A binder for the bacterial tRNA threonylcarbamoyladenosine biosynthesis protein TsaE faces a mixed chemical problem. At this largely helical site, leucine, isoleucine and aromatic side chains lie among negatively charged glutamates. The binder must cover greasy surface without depriving those charges of water or a polar partner.

The target sequence is: MTKHTLTLHEDELEKIIALLDKNIQDRDVVVLLQGDLASGKTTLVQNYLKYNEIQSEVTSPTFCLQNVYDGDIYHYDVYNKTLEEFISLGLLEEFEKKGIHFVEWGDDTLVELLTSYGFDIIKIKIEKLENKRRYTIYA

The starting design, a 77-residue minibinder, is: SEAVKKRLLDEFLYQKKLIRAFLKKHLGFNDEELEEFDRRYGEIYEEFKKNPTEANVPKFRLKILSMIRELVIKKAQ

The binder meets the site with helices 1 and 3. Each round makes one mutation in the template, the best design so far, and is judged against it. All structures and binding effects here are computed, not measured.

Problem: What does V4E do, early in binder helix 1?

Solution: The modelled interaction stays about the same. Neither valine nor glutamate keeps steady contact with the target, so the added charge has no evident partner. The template retains V4.

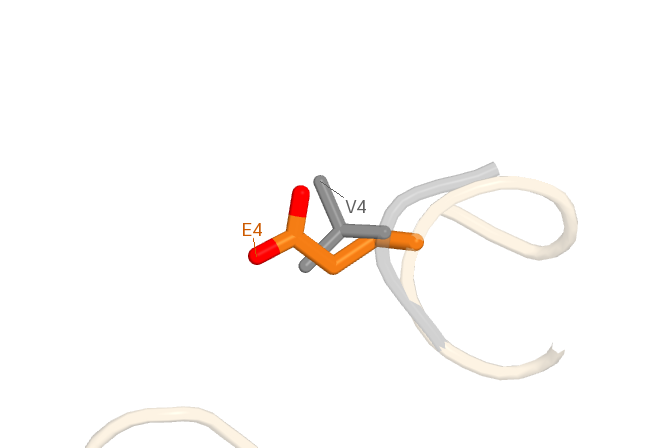
Binder mutation V4E, with no target residue near enough to draw; close-ups show the old side chain in gray, the new in orange and target residues in blue. Dashes in these pictures mark polar contacts in a single prediction; the text follows the consensus of the predictions, so the two can differ.

Problem: How does L65N, in binder helix 3, fare?

Solution: It is predicted to weaken binding greatly, and L65 stays. Leucine rests against target L92, E93, Y117 and F119, a mostly nonpolar group. With asparagine, the calculation cannot place the binder reliably, so there are no new contacts to read. A short polar amide is probably a poor cover for this surface.

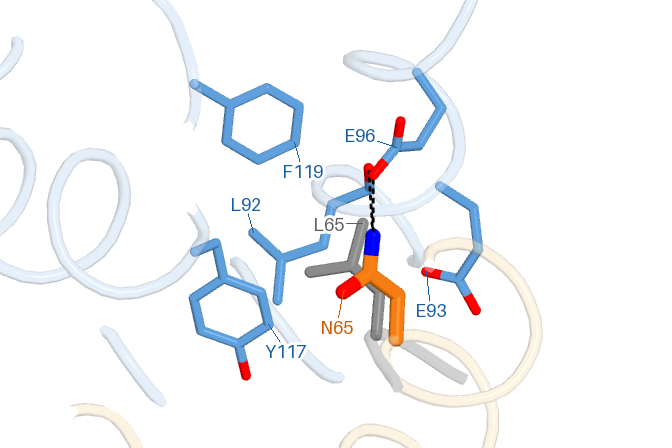
Binder mutation L65N with target L92, E93, E96, Y117 and F119.

Problem: What follows from L65H at the same position?

Solution: The modelled interaction gets weaker. Histidine keeps leucine's neighbors and also touches and hydrogen-bonds to target E96. Elsewhere, binder K25 gains a salt bridge to target E112, but binder R61 loses its packing on target Y117 and its hydrogen bond to the G118 backbone. Together, the two substitutions suggest that position 65 suits a nonpolar side chain, and that new polar bonds need not repay a disturbed fit. The template keeps leucine.

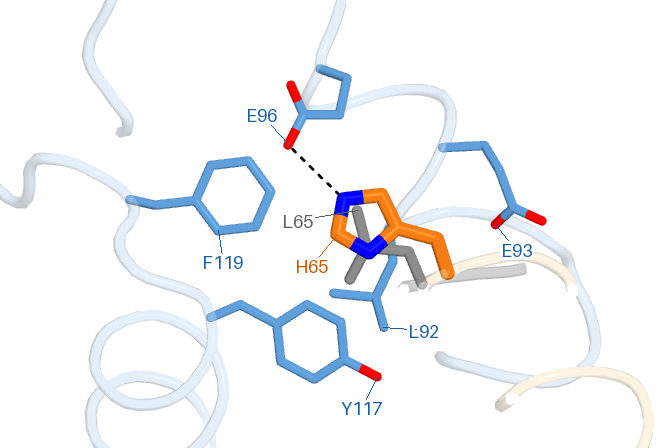
Binder mutation L65H with target L92, E93, E96, Y117 and F119.

Problem: What is the effect of I68M, about a turn further along helix 3?

Solution: The modelled interaction gets much stronger. Isoleucine touches only target Y117, whereas the longer, flexible methionine also reaches I87 and L113. Binder L27 meanwhile loses contact with target L83. The wider nonpolar coverage may contribute to the gain, though contacts alone cannot establish the cause. I68M enters the template.

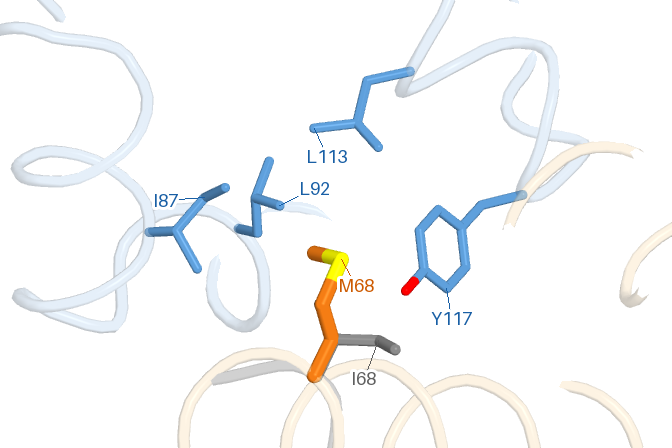
Binder mutation I68M with target I87, L92, L113 and Y117.

Problem: Does S1G, at the binder's N-terminus, make a difference?

Solution: The calculation finds little to choose between the two. This loop position has no lasting contact with the target either way, so removing the serine side chain takes nothing from the interface. S1 remains.

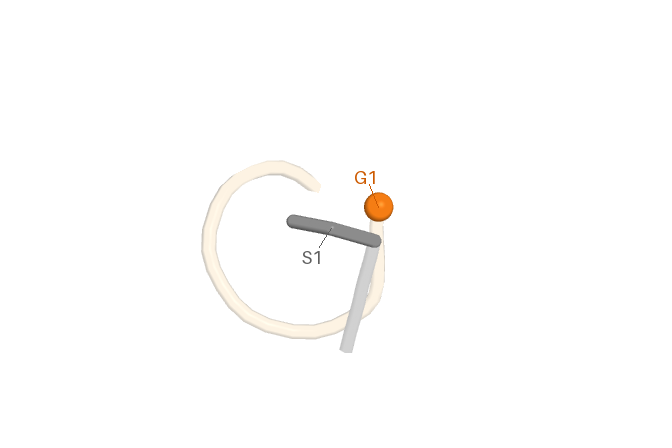
Binder mutation S1G, with no target residue near enough to draw.

Problem: What happens with I64R, which puts a positive charge in helix 3?

Solution: It is predicted to strengthen binding. Isoleucine lies against target Y117, while arginine only grazes it, and binder Q15 now settles against that tyrosine. R64 forms no salt bridge with the target. Its charge might suit the acidic surroundings, but the contacts do not clearly explain the gain. The template now carries I64R+I68M.

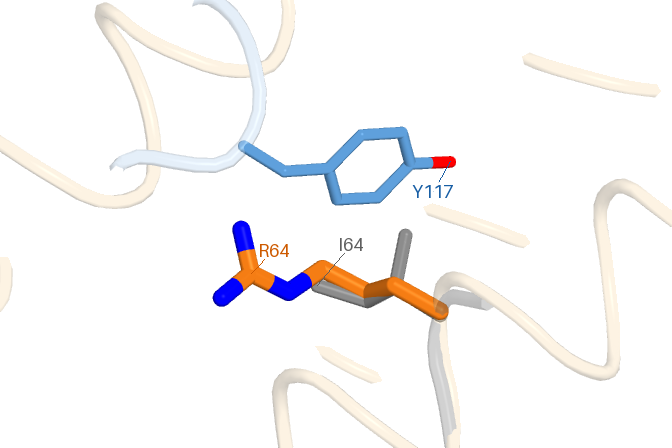
Binder mutation I64R with target Y117.

Problem: How does the aromatic substitution L62F in helix 3 compare?

Solution: The modelled interaction is essentially unchanged. Phenylalanine leans on target E93 and E96, just as leucine does. These glutamates offer little greasy surface, which may be why a larger ring adds nothing. L62 stays.

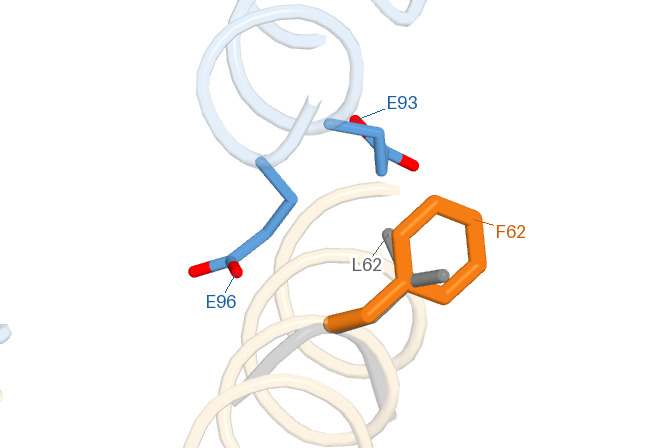
Binder mutation L62F with target E93 and E96.

Problem: And L62I, which moves the side chain's branch closer to the backbone?

Solution: It is predicted to be harmless, with no real gain. Isoleucine keeps the contact with target E96 and gives up the one with E93, which therefore seems dispensable at this position. The mutation is not carried forward.

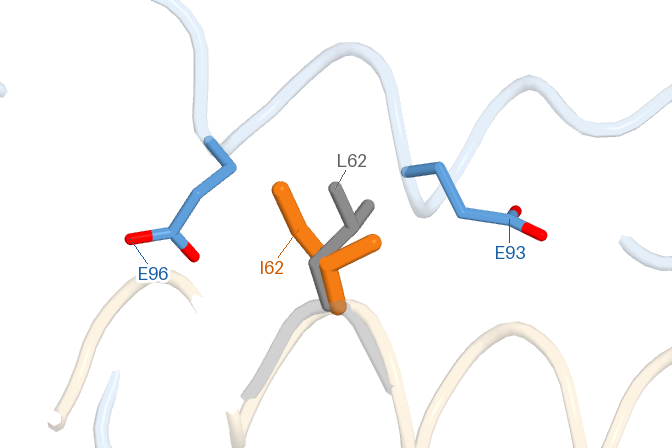
Binder mutation L62I with target E93 and E96.

Problem: What does the reverse exchange, I19L, do in helix 1?

Solution: Predicted binding holds about level. Both isomers sit against target S116 and Y117. Contacts appear elsewhere, including binder P58 against target E96 and a hydrogen bond from binder S66 to target E93, yet they bring no clear benefit. The template keeps I19.

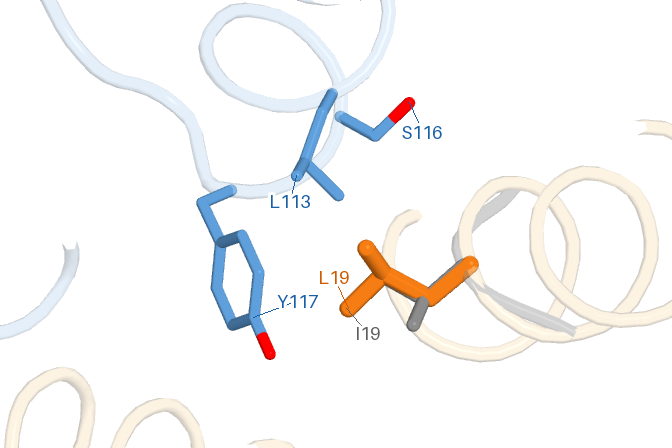
Binder mutation I19L with target L113, S116 and Y117.

Problem: What comes of R61Y, in helix 3?

Solution: It is strongly disfavored by the calculation. Arginine lies along target E96, Y117 and F119, forms a salt bridge with E96, and hydrogen-bonds to the backbone of Y117 and G118. Tyrosine merely brushes E96 and Y117. Binder R64 picks up packing and a hydrogen bond with target Y117, while binder Q15 loses its contact there. A neutral, rigid ring apparently cannot replace a flexible cation able to donate hydrogen bonds in several directions. R61 stays.

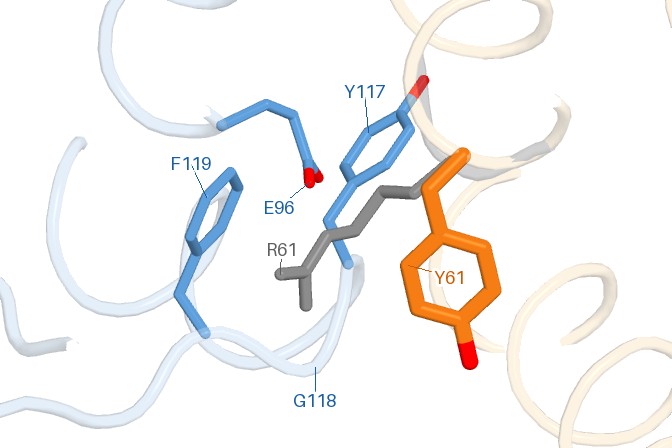
Binder mutation R61Y with target E96, Y117, G118 and F119.

Problem: How does F22I, which removes a ring from helix 1, turn out?

Solution: The modelled interaction is about as strong as before. Phenylalanine spans target L83, T109, E112 and L113, while isoleucine keeps only E112 and L113. Binder H26 also loses its hydrogen bond to target E112. New contacts, binder Q15 with target S116 and binder R69 with target G90, may compensate, or the lost ones may matter little. F22 is retained.

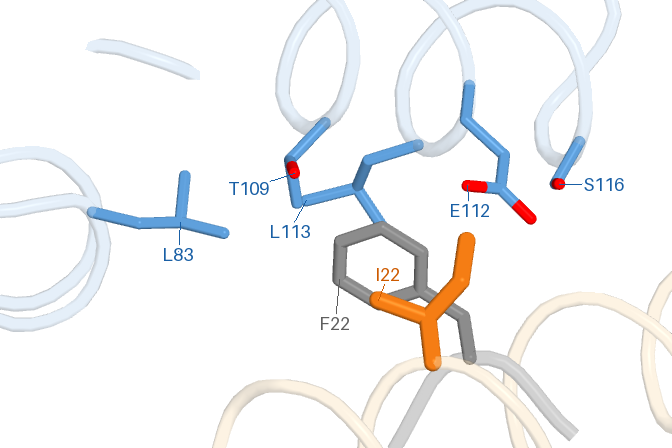
Binder mutation F22I with target L83, T109, E112, L113 and S116.

Problem: What about shortening a helix 1 side chain with I19V?

Solution: This is predicted to be harmless, though no improvement. Valine still reaches target S116 and Y117. Isoleucine, leucine and valine thus perform alike here, suggesting that modest nonpolar cover is enough. The template is unchanged.

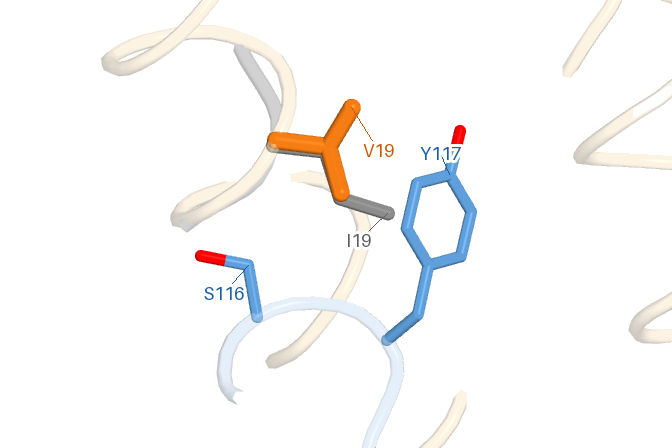
Binder mutation I19V with target S116 and Y117.

Problem: What does R61P do in helix 3?

Solution: The modelled interaction gets far weaker. Proline touches only target E96, and arginine's salt bridge and hydrogen bonds to the target backbone are gone. Binder L65 gains a contact with target E96, to little avail. Proline can also strain a helix, but the lost polar network is the explanation it shares with tyrosine. The template keeps arginine.

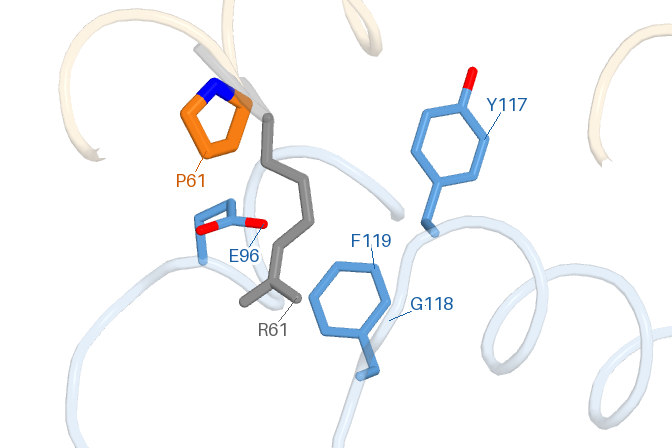
Binder mutation R61P with target E96, Y117, G118 and F119.

Problem: How does Q15H, in helix 1, compare with the template?

Solution: The calculation has no clear preference. Glutamine touches target Y117, and histidine touches both Y117 and S116. The backbone of binder R64 also gains a hydrogen bond to target Y117. Either polar residue seems adequate at position 15, and Q15 remains.

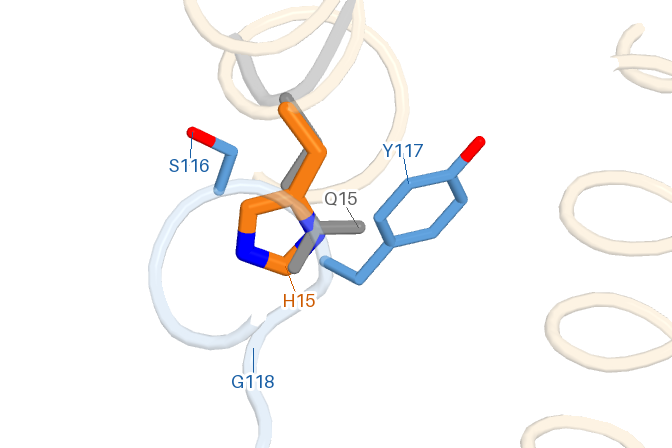
Binder mutation Q15H with target S116, Y117 and G118.

Problem: What happens when L62M places an unbranched side chain in helix 3?

Solution: Predicted binding hardly moves. Methionine meets target E93 and E96, as leucine does. Since phenylalanine and isoleucine behave similarly, the shape of this nonpolar side chain appears to matter little. L62 is kept.

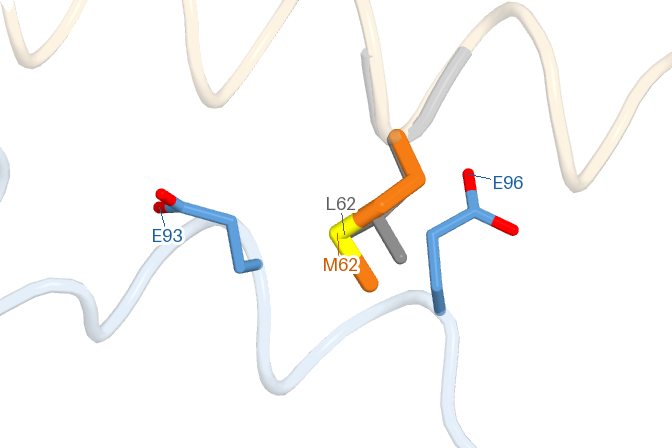
Binder mutation L62M with target E93 and E96.

Problem: What is the result of R61V?

Solution: It is predicted to be very harmful, and is not adopted. The calculation finds no dependable placement for this variant, so its contacts are unknown. Valine has neither the charge to pair with target E96 nor side-chain donors for the backbone of Y117 and G118. Large losses with three different replacements point to arginine's particular chemistry as what this position needs.

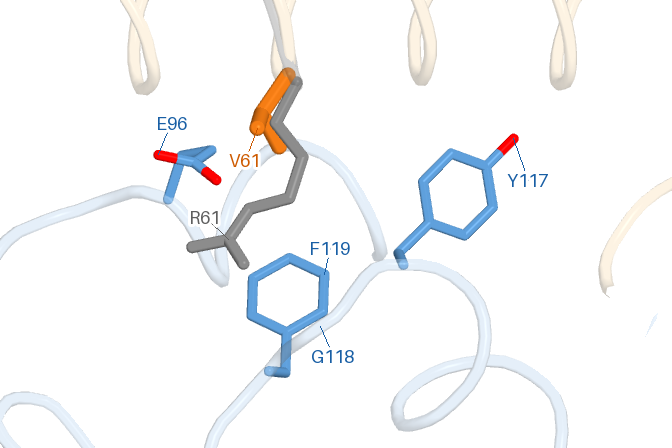
Binder mutation R61V, laid onto the earlier design's pose, with target E96, Y117, G118 and F119.

Problem: What does V4E do now that the template carries I64R+I68M?

Solution: Again the modelled interaction is about the same. Position 4 still makes no steady contact with the target as either residue, so V4 stays.

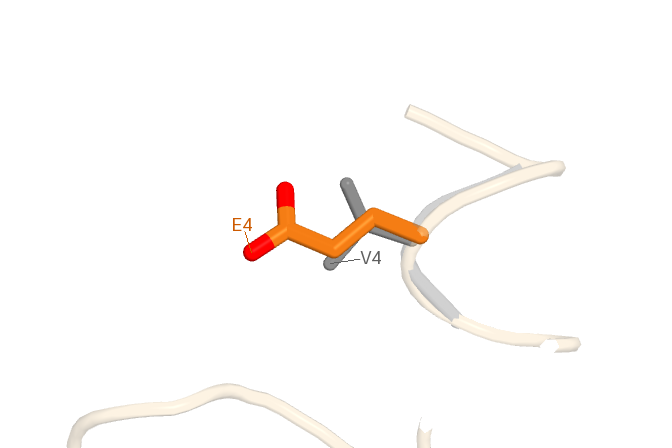
Binder mutation V4E, again with no target residue near enough to draw.

Problem: How does M68V, a shorter side chain in helix 3, fare?

Solution: It is predicted to be roughly neutral. Valine loses methionine's contacts with target I87 and L113 and only skims Y117. Binder R69, however, gains a hydrogen bond to the backbone of target S88 and a contact with G90. These might offset the loss, and the template has also acquired R64 since methionine was introduced. Even so, the result cautions against explaining the gain from I68M by reach alone. M68 is retained.

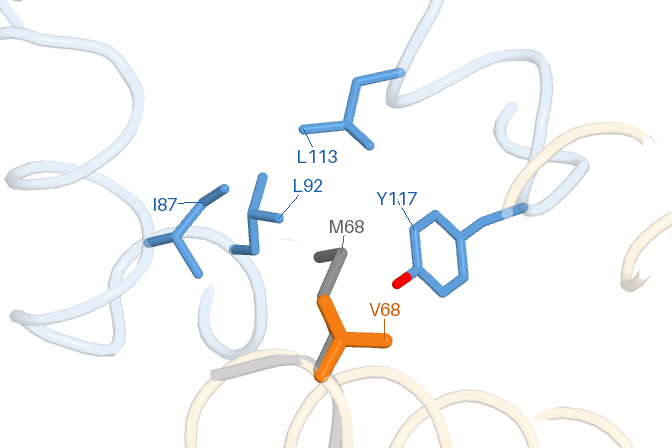
Binder mutation M68V with target I87, L92, L113 and Y117.

The best design overall is I64R+I68M, with a confidently modelled interface and much stronger predicted binding than the start.

Its sequence is: SEAVKKRLLDEFLYQKKLIRAFLKKHLGFNDEELEEFDRRYGEIYEEFKKNPTEANVPKFRLKRLSMMRELVIKKAQ

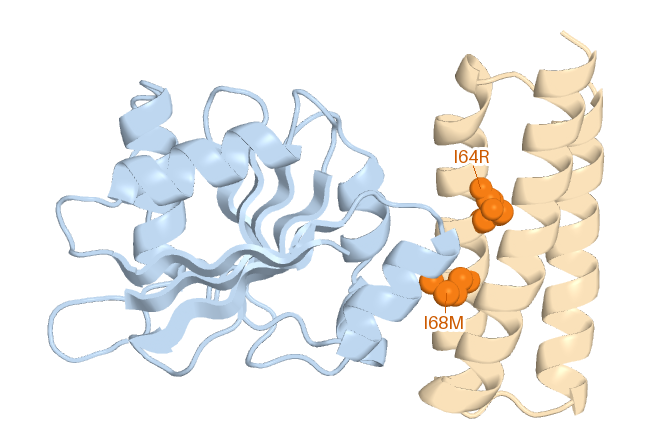
The final complex, with the target in pale blue, the binder in pale orange and the side chains changed by I64R+I68M as orange spheres.

What does this target want from a binder? The predictions favor, above all, arginine at binder position 61, pairing with target E96 and bonding to the backbone of Y117 and G118, and a nonpolar leucine at 65, against target L92, Y117 and F119. They disfavor tyrosine, proline or valine at 61, and polar asparagine or histidine at 65.

Nearby, the calculation prefers arginine to isoleucine at binder position 64, for reasons that remain unclear. At 68 it strongly prefers methionine to isoleucine, although valine does about as well as methionine alongside R64. Binder L18, H26, L27, R69, V72 and I73 also line the interface, with R69 forming a salt bridge to target E93, but their requirements are untested.

Elsewhere the predictions leave room. Binder positions 19, 22 and 62 accept each nonpolar alternative tried, position 15 takes glutamine or histidine, and the mutations at 1 and 4 make little difference. They favor keeping the R61 network and the L65 packing intact over collecting extra contacts around them.